# Swap by swap: a minibinder for a DUF3979 family protein

The target is a DUF3979 family protein from Bacillaceae.

Target sequence: MIHDTLQTFFKASPKQDQRNYFRYLLIEEDGKYAICESASESEDSAKSSISLSYNEENELKLVWHKGGRPIVTVQNIAVGKVAVTKDEDEESLQFVLERMPSRMVKVQLKPFFAVDLSMYWEVCEDCD

Starting minibinder: GKLKFKIKIIKGKDENGKTLKQMHPLNYYSEDDEDKEYPYPKPLNLENPEVEEKEVSEEEFQKLFNEALERLRQ

This is the structural model for those sequences.
């Protein structure tokens, strides 16, 4: 599910480590992004990168580096569905949670990197 | 450029009169990216929502983002 969707979306295979984790490393460029084949290619501290990792159980990990440091880390998310947008104006992935399908992690890659969480909570001002 | 961090808070009442708060821990930009418009998920259908955007420190942003992520997983 994650695996097939991402291979179709990126038209590329992920890197695989020793523990059956699959990983894409994405580098932000002007108005688009590139898939990095080597971790050593990320040498510019001003450049933004997103690492998308998942395992065979569809558990997602995402780390977004900008300015030489991680600014967003998402992990331990069990994904039930991946919705994609891929057109001239936007390329993005919505990772819908397996147990709470009203909740998602949205990762925009084009025209620029963005990560957002779709959730809300009740504020009890008059609760007893 | 220097990184700046924003949050967006939307507060309002649902159809049952309960007060709900949606937080978007949200805009990442440097001074070089000030003109970029970051995407947001659609807010809940709230009556007369109050919207607040504010710039926060990186520490506060990380705290709020991690709290939102914890709630997302619950």
């Amino acid at each position: 599910m994650i695996h097939d969707t991402l291979q179709t979306f990126f038209k590329a295979s992920p890197k695989q480590d020793q523990r059956n984790y699959f990983r894409y490393l994405l580098i932000e460029e002007d108005g688009k992004y590139a898939i990095c084949e080597s971790a050593s290619e990320s040498e510019d501290s001003a450049k933004s990168s997103i690492s998308l990792s998942y395992n065979e159980e569809n558990e997602l990990k995402l780390v977004w580096h900008k300015g030489g440091r991680p600014i967003v880390t998402v992990q331990n998310i069990a994904v039930g569905k991946v919705a994609v947008t891929k057109d001239e104006d936007e390329e993005s992935l919505q990772f819908v949670l397996e147990r709470m399908p009203s909740r998602m992690v949205k990762v925009q890659l084009k025209p620029f990197f963005a990560v957002d969480l779709s959730m809300y909570w009740e504020v009890c001002e008059d609760c007893d | 450029g220097k990184l700046k961090f924003k949050i967006k808070i939307i507060k309002g009442k649902d159809e049952n009169g309960k007060t709900l708060k949606q937080m978007h821990p949200l805009n990442y930009y440097s001074e070089d990216d000030e003109d970029k418009e970051y995407p947001y998920p659609k807010p809940l259908n709230l009556e007369n929502p109050e919207v607040e955007e504010k710039e926060v420190s990186e520490e506060e942003f990380q705290k709020l983002f991690n709290e939102a992520l914890e709630r997302l997983r619950q």

All structures and outcomes here are computer predictions, and none was checked by experiment.

## Round 1: Y28L

Predicted binding was unchanged by Y28L, a swap of tyrosine for leucine in the binder's second strand. The starting design could not be placed reliably on the target, so there were no old contacts to compare. In the variant, L28 lay against target I71 and made a backbone hydrogen bond to target K66. Those contacts brought no clear advantage, and the starting sequence remained the working design.

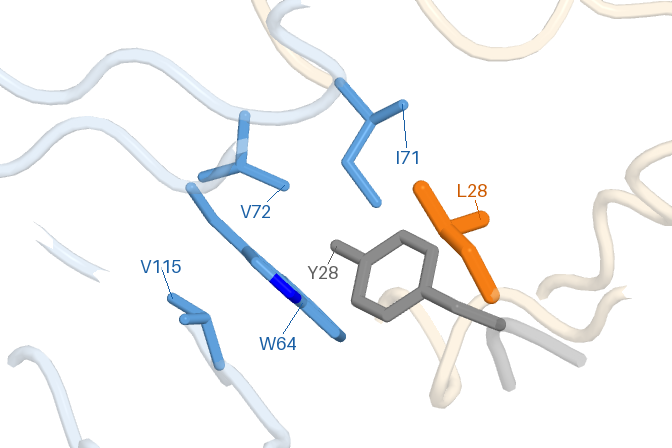
Y28L near target W64, I71, V72 and V115, with the old side chain in gray, the new one in orange and target residues in blue. Each close-up shows one of several predicted models, with close polar atoms joined by dashes; the text counts only contacts that most of the models share.

## Round 2: T19Y

T19Y, earlier in the same strand, ranked about level with the working design. The new tyrosine formed a backbone-to-backbone hydrogen bond with target C124 and rested against C127 and D128, at the very end of the target chain. Chain ends are often mobile, which may limit what a contact there is worth. The swap was not kept.

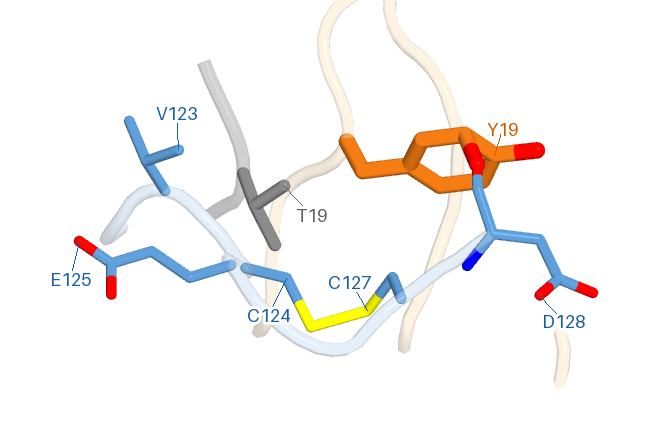
T19Y with target V123, C124, E125, C127 and D128.

## Round 3: L26I

The swap L26I was predicted to be harmless, but no help either. Isoleucine branches close to the backbone and generally suits strands, and here, in the second strand, it touched target D116. A greasy side chain offers a carboxylate neither a hydrogen bond nor an opposite charge, so there was perhaps little to gain. The binder kept L26.

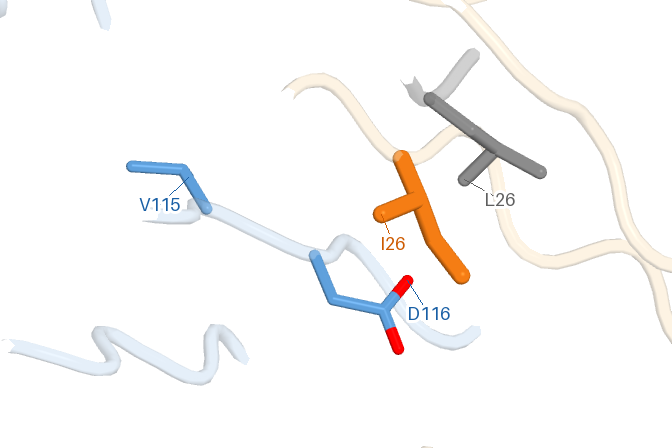
L26I beside target V115 and D116.

## Round 4: F65M

With F65M, in the binder's helix, predicted binding was reduced. Neither version settled into a trustworthy position on the target, so contacts could not explain the drop. Methionine is more flexible than phenylalanine and lacks its broad, flat face, which may have made it a poorer hydrophobic anchor. The phenylalanine stayed.

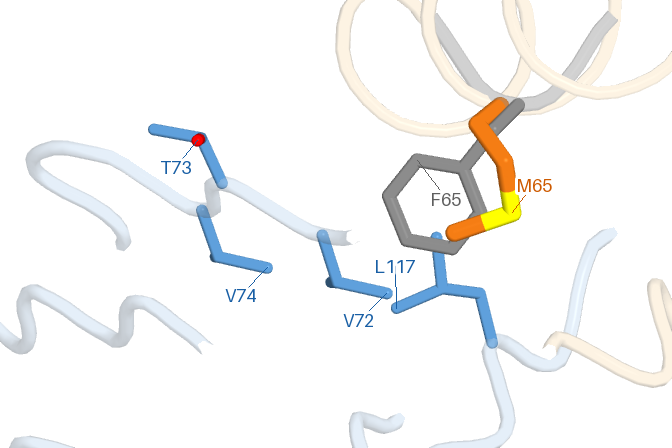
F65M with target V72, T73, V74 and L117.

## Round 5: L72E

L72E, near the end of the helix, ranked lower than the working design. The placement was uncertain both before and after. The swap put a negative charge where a hydrophobic side chain had been, which would be costly if the position needed to be buried, although these models could not establish that. It was dropped.

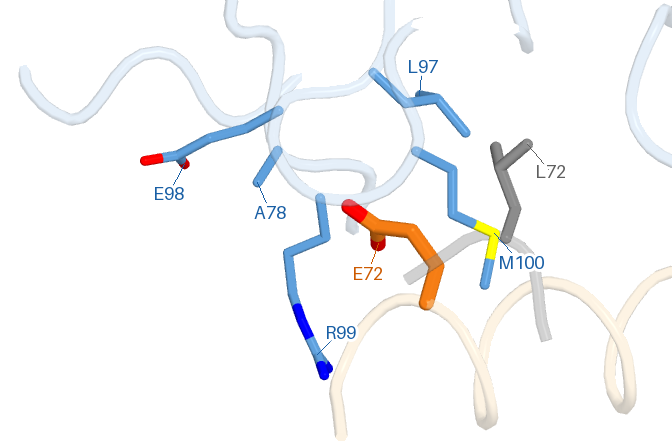
L72E, with the old binder laid onto the new pose, near target A78, L97, E98, R99 and M100.

## Round 6: L3D

L3D, in the binder's first strand, was predicted to be harmful. Again there was no dependable complex from which to read a cause. Aspartate is a poor strand former and cannot supply leucine's greasy surface, and either shortcoming could have mattered. The working design retained L3.

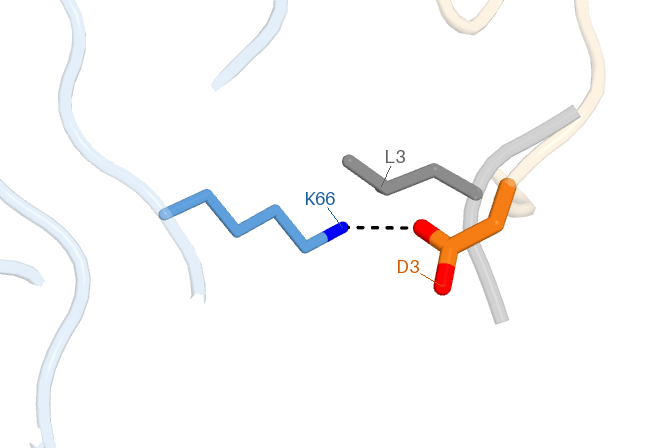
L3D, with the old binder laid onto the new pose, next to target K66.

## Round 7: K11S

K11S left predicted binding essentially where it was. Trading this first-strand lysine for a small, neutral serine did not resolve how the binder sat on the target, so no contacts could be assigned to either residue. The starting sequence continued as the working design.

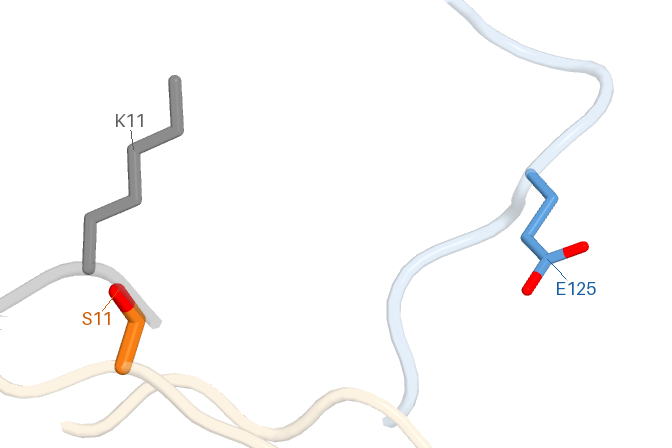
K11S shown with target E125.

## Round 8: N27A

Predicted binding was greatly improved by N27A, in the second strand. Where the working design had lacked a reliable placement, the variant docked with A27 against target W64 and a backbone-to-backbone hydrogen bond to target V115.

That kind of bond is how neighboring strands join into a sheet, and it requires the two backbones to come close. Alanine's small methyl group plausibly fitted beside the tryptophan, where the larger, polar asparagine would have needed more room and hydrogen-bonding partners of its own. N27A became part of the working design.

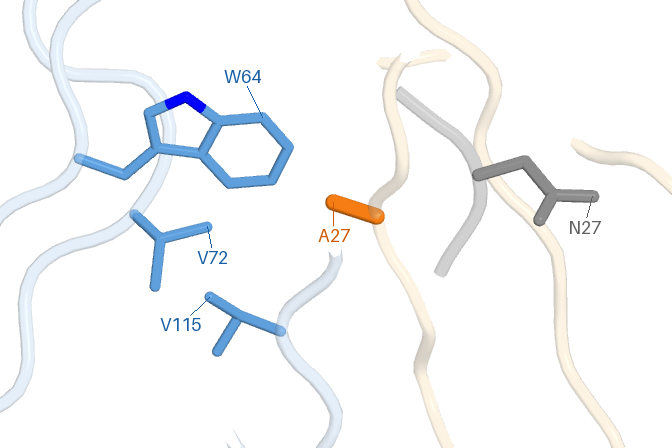
N27A among target W64, V72 and V115.

## Round 9: Y38T

Y38T, in a binder loop, ranked lower. The tyrosine had stretched across target K106, Q108, A114 and D116 and hydrogen-bonded to D116. Threonine also carries a hydroxyl, but it was apparently too short to reach and made no consistent contact.

The losses spread to other binder residues. P39 gave up its backbone hydrogen bond to target K106, P41 lost touch with the same lysine, and Y29 lost its backbone pairing with target F113. This suggested that the tyrosine helped hold the whole segment in place, and it was retained.

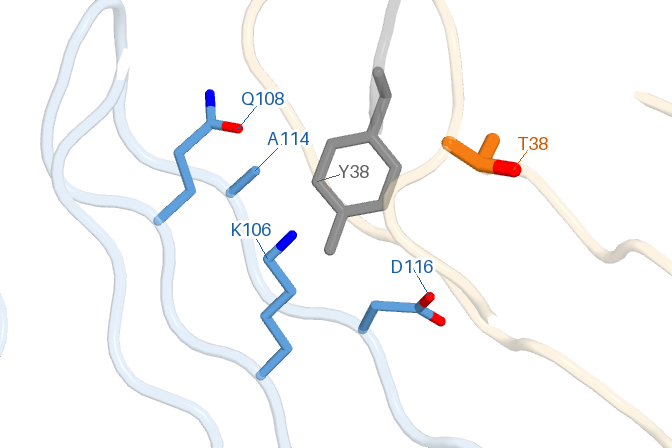
Y38T with target K106, Q108, A114 and D116.

## Round 10: H24L

Predicted binding fell with H24L, in the second strand. Histidine had leaned on target S118 and hydrogen-bonded to target D116. Leucine preserved the first contact but had no polar group for the second, a likely disadvantage on this polar patch.

Elsewhere, binder Y38 gained contact with target F112, while binder K18 and F61 parted from target E122 and V72, respectively. The swap was discarded.

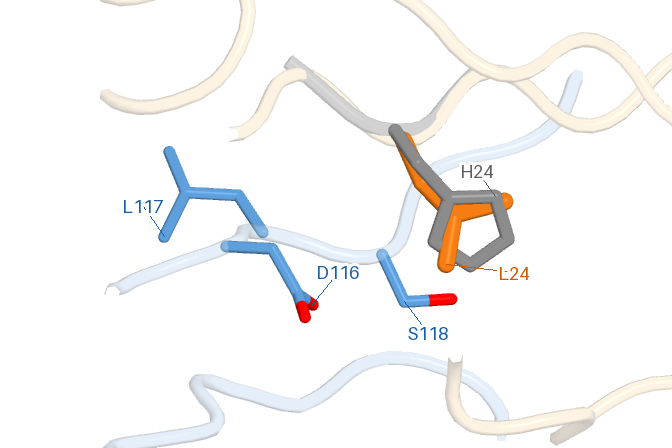
H24L beside target D116, L117 and S118.

## Round 11: Y28K

Y28K made no appreciable difference to predicted binding. Lysine lay against target F112 and A114 just as tyrosine had, presumably using the hydrocarbon part of its side chain, and binder L44 picked up a contact with target S102. Together with the neutral leucine swap in round 1, this suggested that position 28 did not need an aromatic ring. With nothing gained, Y28 stayed.

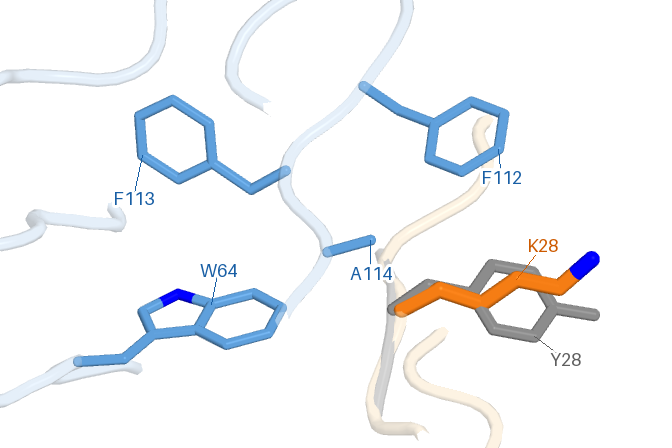
Y28K with target W64, F112, F113 and A114.

## Round 12: P41R

The loop swap P41R was predicted to be very harmful. Proline had nestled against target M104 and K106, whereas arginine touched only M104. Binder Y38 also lost K106, binder K18 lost target E122, and the backbone hydrogen bond between binder M23 and target M119 disappeared.

Proline restricts the backbone and may have held the loop in a shape that fitted the target. Arginine would remove that restraint while bringing a bulky positive group near a lysine. One swap could not separate these effects. The working design kept P41.

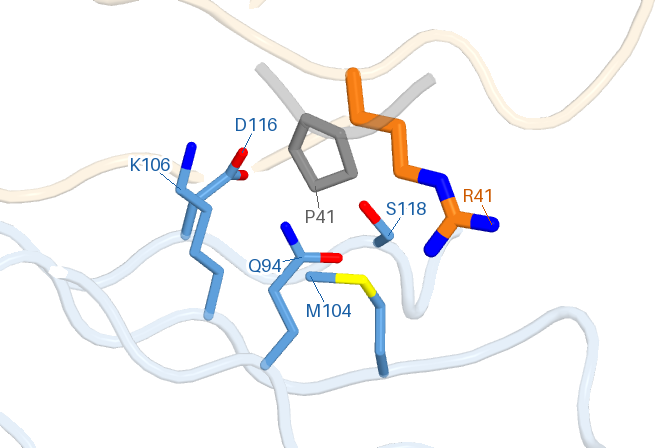
P41R with target Q94, M104, K106, D116 and S118.

## Round 13: Q62V

Q62V, in the helix, reduced predicted binding. Glutamine had reached over to hydrogen-bond with the backbone of target I71. Valine, short and nonpolar, had no lasting contact with the target, and the hydrogen bond from binder Y38 to target D116 vanished too. The missing amide was a likely cause, and valine's weaker preference for helices may have added to it. Q62 was retained.

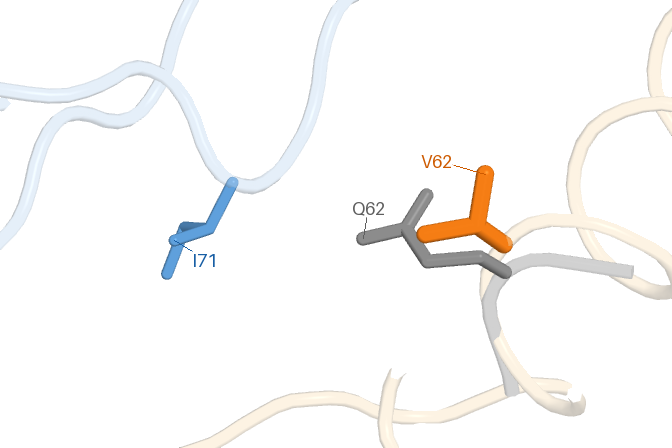
Q62V next to target I71.

## Round 14: T19Y

T19Y, now made in a working design that carried N27A, ranked higher. Threonine had already touched target V123 and paired with its backbone. Tyrosine kept both interactions and extended to target E125, while binder K13 gained a salt bridge to that glutamate.

The larger ring probably helped by covering more surface at this end of the paired strands. The same swap had been neutral in round 2, when its backbone partner was target C124, so its value seemed to depend on how the rest of the strand was seated. This time it was carried forward.

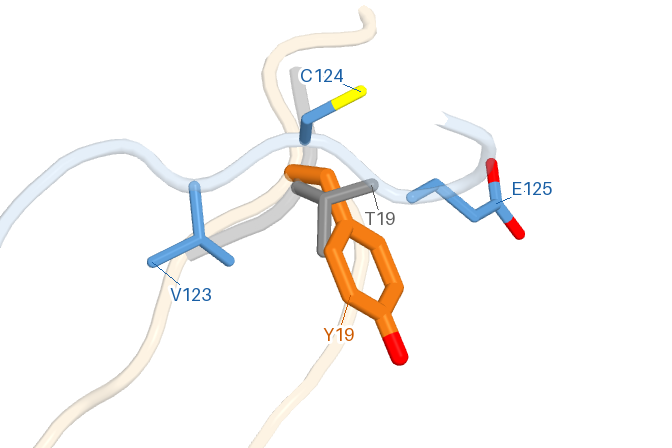
T19Y with target V123, C124 and E125.

## Round 15: Q22E

Predicted binding was improved by Q22E, in the second strand. Glutamine had hydrogen-bonded to target S118 and rested on target Y120. Glutamate, nearly the same shape but negatively charged, kept only the Y120 contact, while over in the helix binder F65 gained contact with target V115.

The local contacts did not explain the gain, since a hydrogen bond was lost and no salt bridge replaced it. A small shift in how the binder sat was one possibility. Q22E joined N27A and T19Y in the working design.

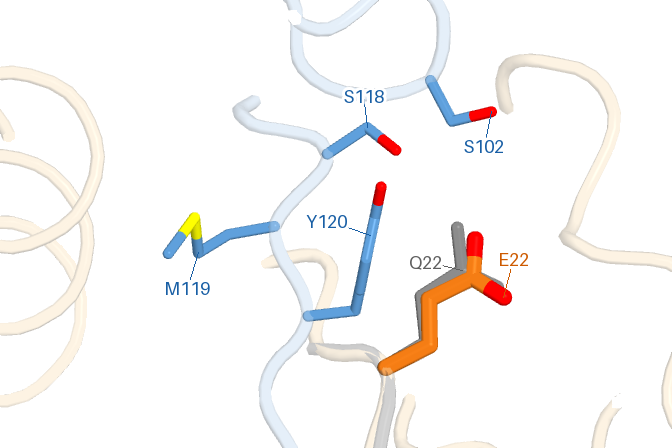
Q22E with target S102, S118, M119 and Y120.

## Round 16: Q74W

Q74W, at the binder's last residue, ranked lower. Glutamine had only grazed target M100, and tryptophan found no stable partner despite its size. Binder M23 gained contact with target M119, but binder L72 lost that residue and binder F65 lost target V115. The bulky ring may have disturbed the seating of the adjacent helix, and the swap was not kept.

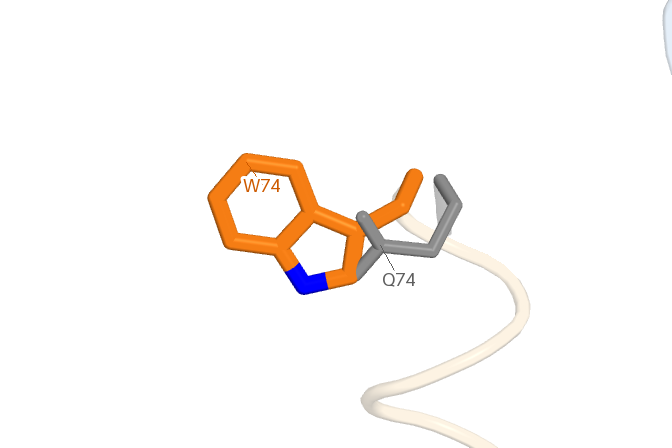
Q74W, with no target residue close enough to be drawn.

## Round 17: K18L

K18L, in the second strand, was predicted to be harmful. Lysine had lain alongside target E122, which leucine only just reached. Although no salt bridge had been seen there, a long, positively charged side chain was probably a better neighbor for glutamate than a shorter, greasy one. The lysine stayed.

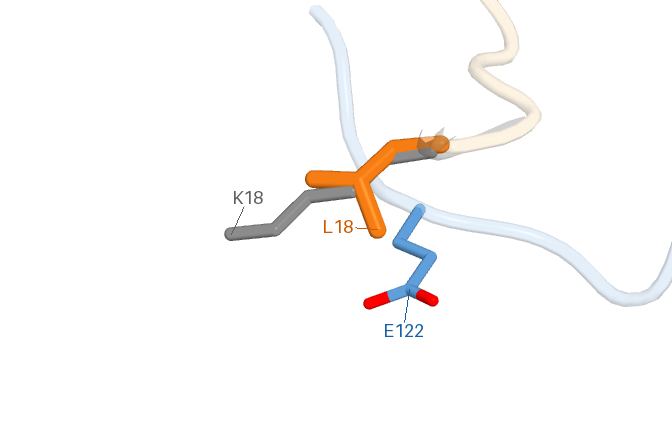
K18L beside target E122.

## Round 18: Y38K

Predicted binding was sharply reduced by Y38K. The loop tyrosine had covered target K106, Q108, A114 and D116, with a hydrogen bond to D116, but with lysine the binder could no longer be placed reliably.

Lysine might in principle have paired with the aspartate, yet it would also have brought a positive charge near target K106. Since threonine had ranked lower too, the simplest inference was that this site favored tyrosine's combination of a broad ring and a far-reaching hydroxyl. The swap was set aside.

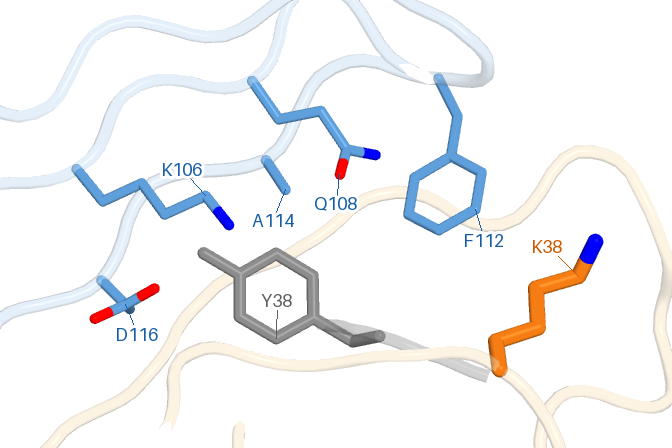
Y38K, with the variant laid onto the earlier design's pose, near target K106, Q108, F112, A114 and D116.

## The final design

The best design overall carried T19Y/Q22E/N27A. It ranked far higher than the start, and its interface was predicted with confidence.

Final sequence: GKLKFKIKIIKGKDENGKYLKEMHPLAYYSEDDEDKEYPYPKPLNLENPEVEEKEVSEEEFQKLFNEALERLRQ

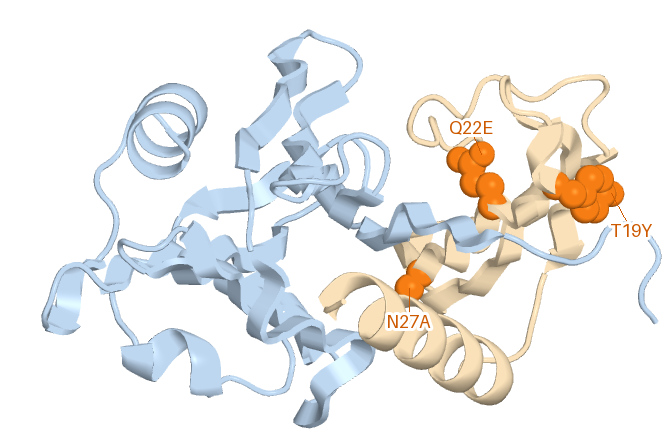
The whole final complex, with the target in pale blue, the binder in pale orange and the side chains that differ from the start as orange spheres.

## What this target wants

The predictions favor a binder strand paired along target F113 to V123, through the backbones of binder positions 19, 21, 23, 25, 27 and 29. Small alanine at 27, beside target W64, gave the largest gain. With that in place, tyrosine was preferred at 19 and glutamate at 22. Lysine at 18 and histidine at 24 both ranked above leucine, although the histidine's hydrogen bond was absent from the final model. Position 28 was tolerant.

In the binder's loop, the models favor tyrosine at 38 and proline at 41, covering the patch around target K106 and D116. In the helix, they favor glutamine at 62 to reach the backbone of target I71, and large hydrophobic residues at 65 and 72. In the final model, binder F65 met target V72, V74, V115 and L117, binder L72 met target L97, R103, L117 and M119, and binder L3 met target W64, K66 and I71. Those contacts may explain the early losses at these three positions.

The predictions argue against negative charges at binder positions 3 and 72, methionine at 65, valine at 62 and tryptophan at 74. Most strongly, they disfavor asparagine at 27 and positively charged replacements for Y38 or P41.